Refining a minibinder against a bacterial HPr protein

The target is a bacterial phosphocarrier protein of the HPr family.

Target sequence: MVSKTFTIQNKYGIHARPARLIVETAVQFKSEIHLAKNNEEIDAKSIMGILMLEASKGSELLIKCDGEDEKEALQHMTEVFEKISELTEWEEV

Starting binder sequence: SALELERIFEELMKELVELLKAFKNGEISRKEFFRRLEEIIKKIKEASKRGLLSPEDLELIEQFIKEMREFARQ

In silico complex, binder last:
Amino acid sequence: MVSKTFTIQNKYGIHARPARLIVETAVQFKSEIHLAKNNEEIDAKSIMGILMLEASKGSELLIKCDGEDEKEALQHMTEVFEKISELTEWEEV
Amino acid sequence: SALELERIFEELMKELVELLKAFKNGEISRKEFFRRLEEIIKKIKEASKRGLLSPEDLELIEQFIKEMREFARQ
């Protein structure tokens, strides 16, 4: 298992468009991929789980990848979250 | 405007999230949950007919609804 923390920096956090990017990336990997916020952990391959996490700007997430492709999964998930954090206010509308 | 039309996907997803929260928090019954879900599904179908949802947006909405139905059945 590999893991990394990431802090959400875009204004509107993880709403439907960023959530789609997360799921689309996560389903490409055989590893189990989880996102943890505070005491709640959800499956990053579940659109319902991601949206119910309600991760807002400033939320610290722990990205956990466990499986045969876990390092590649963590790398790609990190890149997705970096892309999401680069969104500007008008790109999120 | 075009920006307003692009927000329809986000608004529909937000409606689904709020519905699921109400059920999960015990604020509505399972029967009321499915009744309201059908109302939102009608909105989604109407938006799709008007070309206001991309195929990718619709696919994600359908997956979310599938997961919501599975959750509410338990």

All structures and binding effects described here are computed, not measured.

Round 1 makes the substitutions L60K/F71V in the binder's third helix, where Leu60 rests against the target's Arg20 and Ile47, and Phe71 against its Met48. The variant is predicted to bind far worse than the starting design, which remains the reference, meaning the best design so far. Lys60 meets the target's Val23 and Ile47, Val71 still reaches Met48, and the binder's Glu67 loses its backbone hydrogen bond to Met48. A positive charge probably sits poorly so near Arg20, though the smaller valine may share the blame.

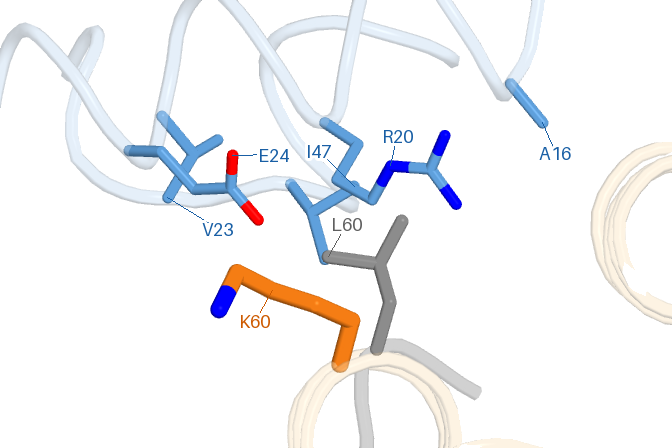
L60K beside the target's Arg20, Val23 and Ile47, with the old side chain gray, the new one orange and target residues blue. Only one of the repeated predictions is pictured each time, with dashes for its possible hydrogen bonds; some don't hold up in repeat predictions, and the text doesn't count them.

Round 2 tries A2D/F9T in the first helix. Ala2 has no lasting contact with the target, while Phe9 lies against its Ala16 and Arg17. This pair is predicted to bind better and becomes the reference. Asp2 makes no lasting contact either, and Thr9 only grazes Ala16, so the contacts do not explain the gain.

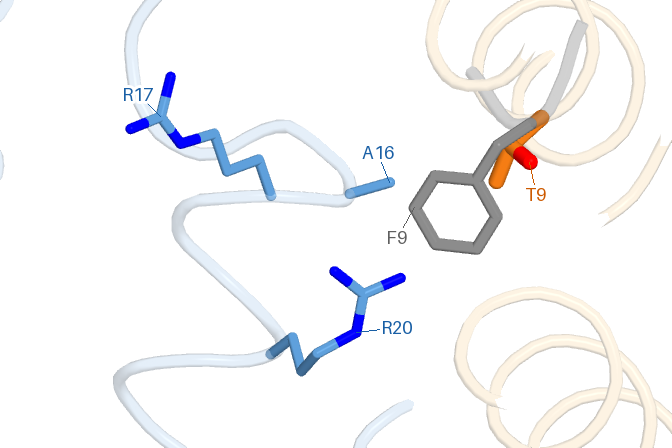
F9T with the target's Ala16, Arg17 and Arg20.

Round 3 brings L60E/E67Q. Leu60 now touches the target's Ala16, Arg20 and Ile47, and Glu67 hydrogen-bonds to its Ser46 and the backbone of Met48. Predicted binding is far worse, and no reliable complex emerges. The pair puts a charge against nonpolar surface and removes one that seems well placed, and either could be costly.

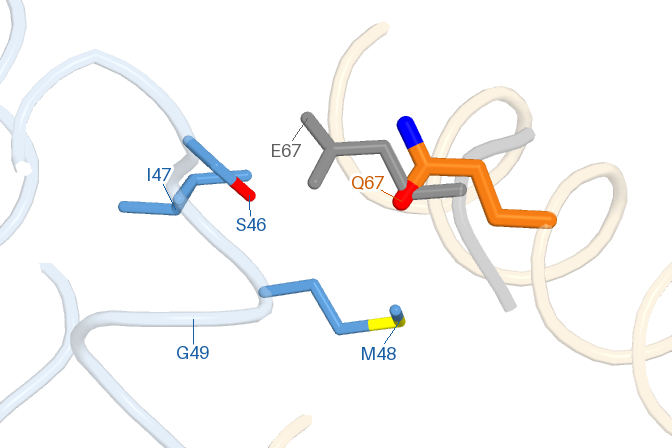
E67Q with the target's Ser46, Ile47 and Met48.

In round 4, E67R/M68Q replaces the same glutamate and its neighbor Met68, which just brushes the target's Met48. The variant is predicted to bind much worse, and its placement is uncertain. Arginine's side chain cannot accept hydrogen bonds as a carboxylate does, making it the likelier culprit.

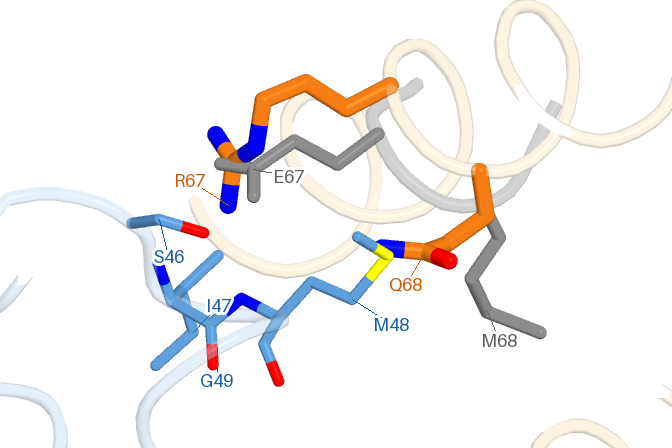
E67R/M68Q laid onto the reference pose, near the target's Ser46, Ile47 and Met48.

Round 5 combines L60Q/F64M, changing the leucine beside the target's Arg20 and a third-helix phenylalanine that sits on its Met48 and Leu51. The design is predicted to bind about as well, and the reference stays. Gln60 keeps contact with Arg20 and Ile47 and hydrogen-bonds to the backbone of the target's Ala16, while Met64 covers Ile47, Met48 and Leu51. An uncharged side chain near leucine's size and a flexible hydrophobic one apparently do much the same work as the originals.

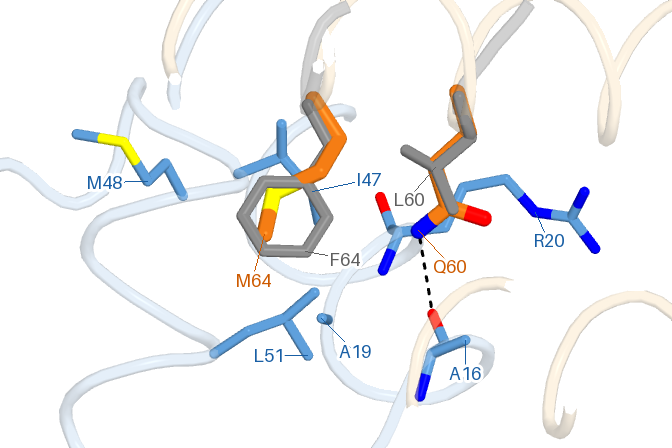
L60Q/F64M among the target's Ala16, Arg20, Ile47, Met48 and Leu51.

Round 6 tests R7I/F64V. Arg7, in the first helix, only skims the target's terminal Val93, whereas Phe64 covers its Met48 and Leu51. The pair is predicted to bind worse. Ile7 has no stable contact, and Val64 reaches only the target's Ile47, suggesting that valine is too short to span this hydrophobic patch.

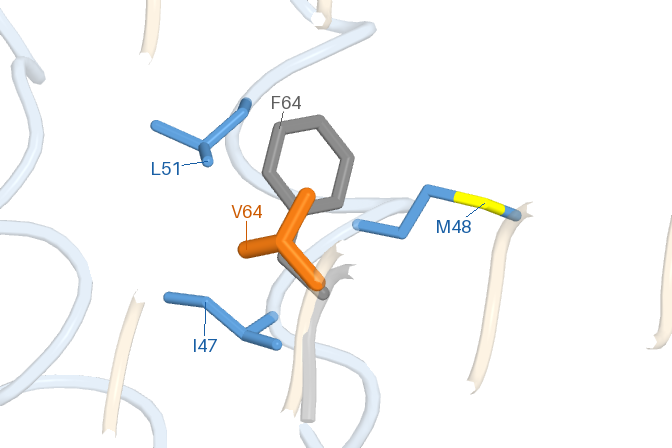
F64V with the target's Ile47, Met48 and Leu51.

Round 7, L20Y/L60F, exchanges two leucines for aromatics. Leu20, in the first helix, nestles against the target's Met48 and Met52, and Leu60 against its Ala16, Arg20 and Ile47. Binding is predicted to be far worse, with no dependable binding mode. One or both rings may be too bulky for the space.

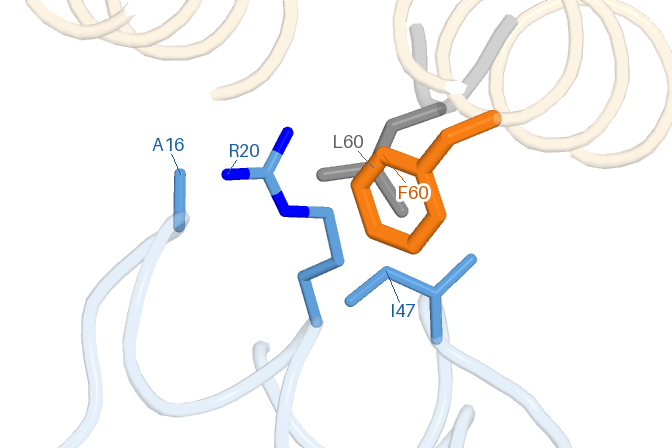
L60F with the target's Ala16, Arg20 and Ile47.

Round 8 introduces K21R/F64Q. Lys21, in the first helix, touches the target's Met52 and forms a salt bridge with its Glu54, while Phe64 lies on Met48 and Leu51. This variant is predicted to bind much worse. Arg21 keeps the salt bridge but leaves Met52, and Gln64 hydrogen-bonds to the Met48 backbone but gives up Leu51. The new bond probably cannot repay the lost hydrophobic cover.

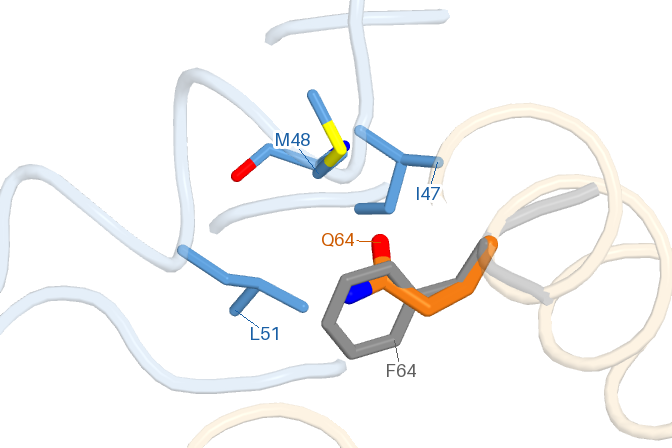
F64Q beside the target's Ile47, Met48 and Leu51.

Round 9 makes E6Q/M68A. Glu6, in the first helix, leans on the target's Val93, and Met68 only brushes its Met48. The result is predicted to bind better and takes over as the reference, keeping A2D/F9T. Gln6 lies against the target's Arg17 and Trp90, Ala68 still grazes Met48, and the binder's Phe64 adds contact with Ile47. Shedding a negative charge near the target's acidic tail may help, as may trimming Met68, but their effects cannot be separated.

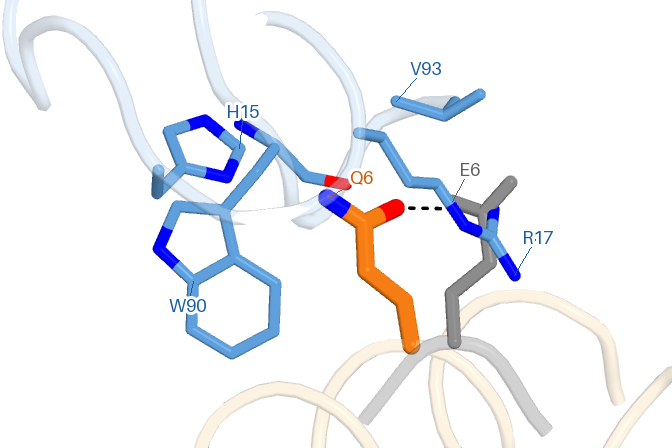
E6Q with the target's Arg17, Trp90 and Val93.

Round 10 tries L3S/D57Y. Leu3, near the binder's N-terminus, glances off the target's Trp90, while Asp57, in the third helix, forms salt bridges with its Arg17 and Arg20. Predicted binding is worse. Ser3 makes no persistent contact, and Tyr57 rests on the target's Ala16 and both arginines without offsetting their charge. A salt bridge from the binder's Asp2 to Arg17, present in the current reference, also disappears. Lost charge pairing is a plausible cause.

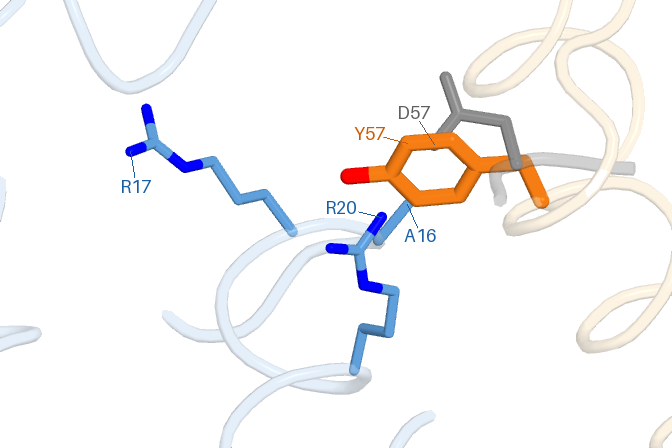
D57Y with the target's Ala16, Arg17 and Arg20.

With D57R/E67I, round 11 replaces both the aspartate paired with the target's arginines and the glutamate bonded to its Ser46 and Met48. The design is predicted to bind far worse and cannot be placed with confidence. Arg57 would face like charges, and isoleucine's side chain cannot hydrogen-bond, so both may contribute.

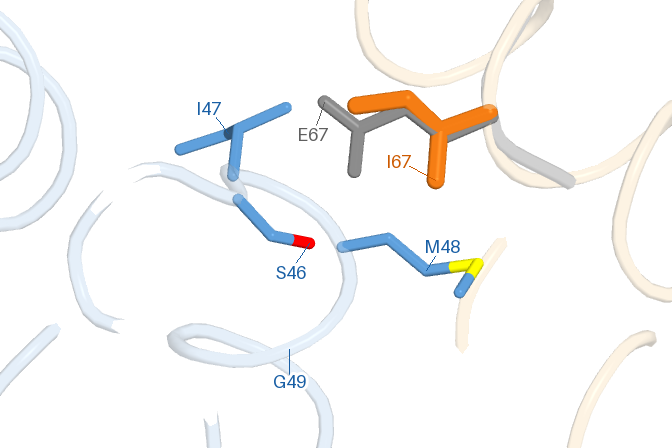
E67I laid onto the reference pose, near the target's Ser46, Ile47 and Met48.

Round 12 makes E4I/L20M in the first helix. Glu4 has no regular partner on the target, and Leu20 touches its Met48 and Met52. Predicted binding is essentially unchanged, so the reference holds. Ile4 stays out of contact, and Met20 meets the same methionines, probably because it resembles leucine in size and hydrophobicity.

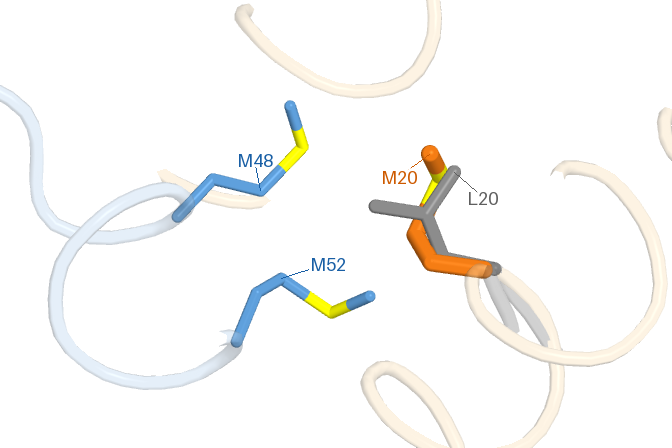
L20M with the target's Met48 and Met52.

Round 13 tests L5I/E10R, also in the first helix. Leu5 skims the target's Arg17, while Glu10 hydrogen-bonds to its His15 and the backbone of Ala16. The pair is predicted to bind worse. Ile5 behaves like the leucine, but Arg10 abandons those partners for the backbone of the target's Val93. Ala16 lies at the start of a helix, where exposed backbone NH groups suit a carboxylate, which may explain the loss.

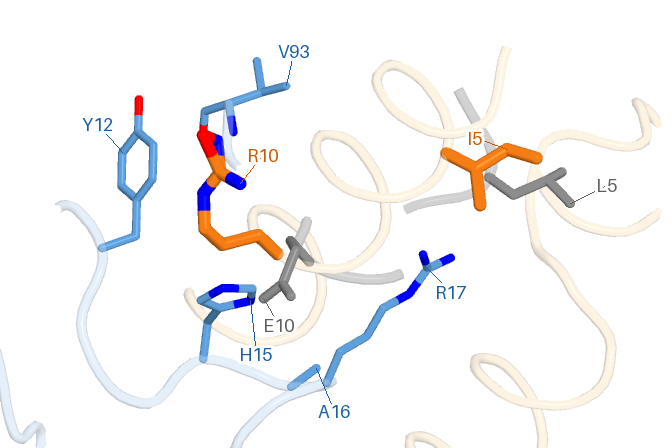
L5I/E10R with the target's His15, Ala16, Arg17 and Val93.

In round 14, E10T/F71G removes that glutamate's link to the target's His15 and Ala16, along with the ring resting on its Met48. The variant is predicted to bind worse. Thr10 merely brushes the target's His15 and Val93, and Gly71 has no lasting contact. Threonine seems too short to make the hydrogen bonds, and glycine may also loosen the helix.

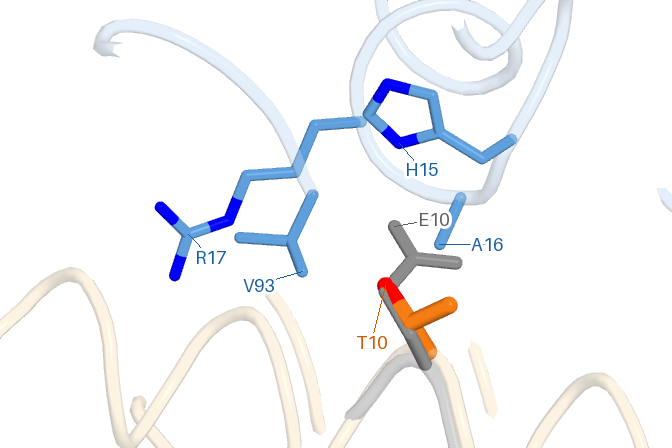
E10T with the target's His15, Ala16 and Val93.

Round 15 pairs L5R/L60F. Leu5 lightly touches the target's Arg17, and Leu60 sits among its Ala16, Arg20 and Ile47. Binding is predicted to be much worse. Arg5 finds no stable partner, while Phe60 meets the target's Ala19, Arg20 and Ile47. The binder's Asp2, Gln6 and Met13 lose their respective contacts with Arg17, Trp90 and Leu51, as though the ring shifts the first helix.

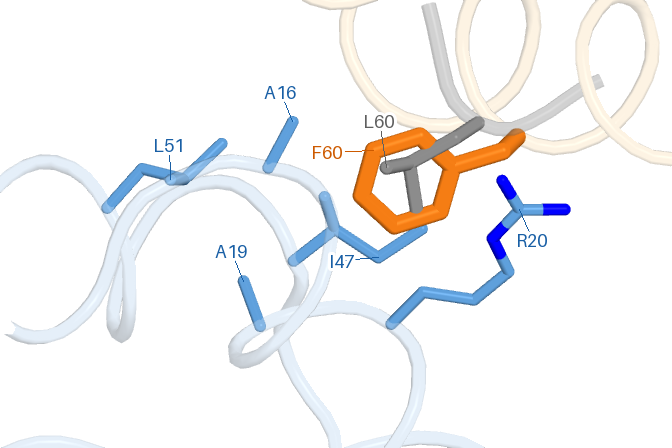
L60F with the target's Ala19, Arg20 and Ile47.

Round 16 makes D57E/L60F, changing the aspartate that bridges the target's Arg17 and Arg20 and the leucine beside its Ile47. This design is predicted to bind far worse. Glu57 keeps the charge yet hardly reaches Arg20, and Phe60 presses on the target's Ala16, Ala19, Arg20 and Ile47. The same first-helix contacts vanish as in round 15, pointing to the shared phenylalanine, though the longer acid may also cost something.

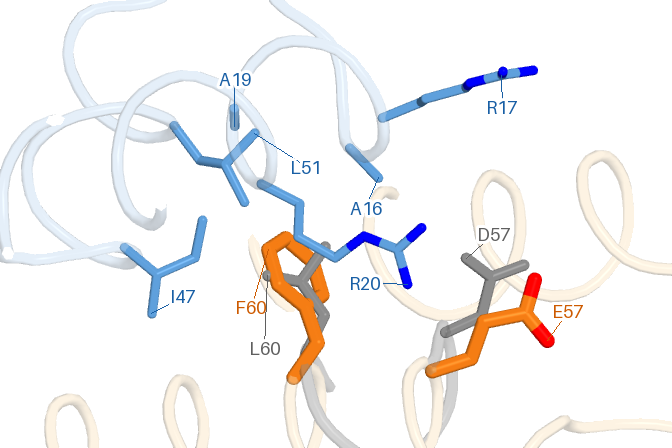
D57E/L60F with the target's Ala16, Arg17, Ala19, Arg20 and Ile47.

Round 17 tries L3G/F64W. Leu3 grazes the target's Trp90, and Phe64 spans its Ile47, Met48 and Leu51. Predicted binding is much worse. Gly3 only skims the target's Val93, and Trp64 keeps phenylalanine's partners, but the binder's Met13 loses Leu51. The larger ring may crowd the patch, although glycine could also weaken the first helix.

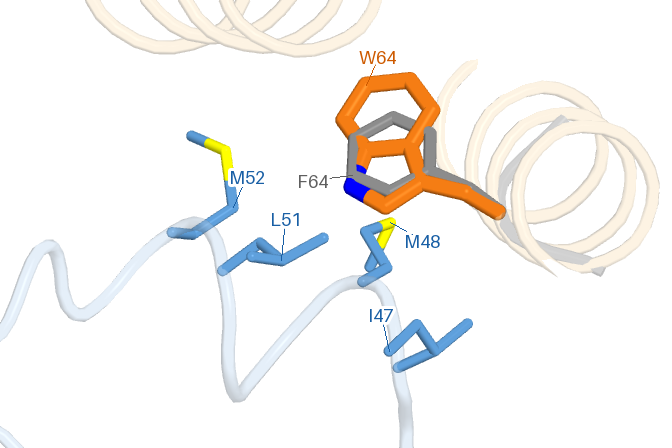
F64W with the target's Ile47, Met48 and Leu51.

Round 18, E10F/E67G, replaces the glutamate bonded to the target's His15 and Ala16 and the one bonded to its Ser46 and Met48. The variant is predicted to bind far worse. Phe10 rests on His15 and Gly67 scarcely meets Met48, with the hydrogen bonds gone at both sites. Nonpolar contact appears to be a poor replacement for them.

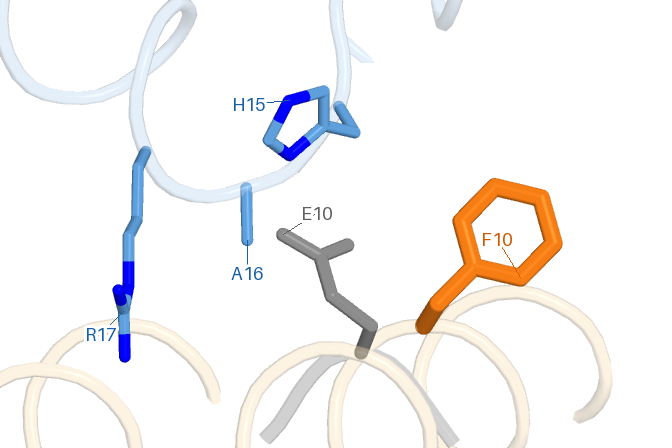
E10F with the target's His15, Ala16 and Arg17.

Round 19 makes L3E/F71Y, changing the leucine that brushes the target's Trp90 and the ring on its Met48. The pair is predicted to bind about the same, leaving the reference in place. Glu3 has no lasting contact, and Tyr71 still lies on Met48. The leucine seems dispensable, and tyrosine apparently preserves the aromatic packing.

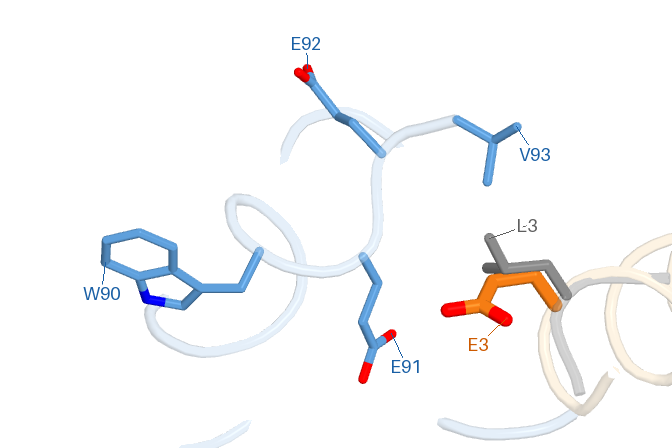
L3E near the target's Trp90, Glu91, Glu92 and Val93.

The best design overall comes from round 9 and carries A2D/E6Q/F9T/M68A. It is predicted to bind better than the start, with a confidently modelled interface.

Final binder sequence: SDLELQRITEELMKELVELLKAFKNGEISRKEFFRRLEEIIKKIKEASKRGLLSPEDLELIEQFIKEAREFARQ

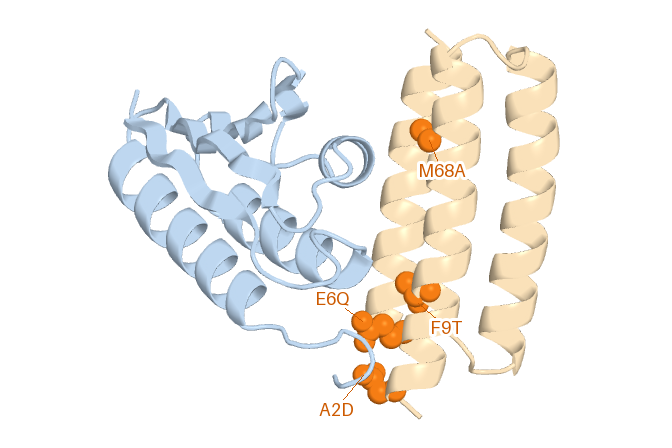
The final complex, with the target pale blue, the binder pale orange and side chains that differ from the start as orange spheres.

Since every substitution came in a pair, the preferences at single positions are inferences. The predictions favor a binder that covers the target's Ile47, Met48, Leu51 and Met52 with hydrophobic side chains of fitting size: leucine or methionine at binder position 20, phenylalanine or methionine at 64, and phenylalanine or tyrosine at 71, supported by Met13 and Val17. Position 60 suits leucine, or glutamine when paired with Met64. The predictions argue against a charge or a phenylalanine at 60, and against a short, polar or oversized residue at 64.

Around that core, they favor keeping the binder's Glu67 for the target's Ser46 and Met48 backbone, Glu10 for its His15 and Ala16, and Asp57 for its Arg17 and Arg20. Every variant replacing one of these acids is predicted to bind worse, especially those that change Glu67. The binder's Lys21 adds a salt bridge to the target's Glu54. At the edges, the predictions favor Asp2 with Thr9 and Gln6 with Ala68, while positions 3 and 4 appear to leave some room for variation.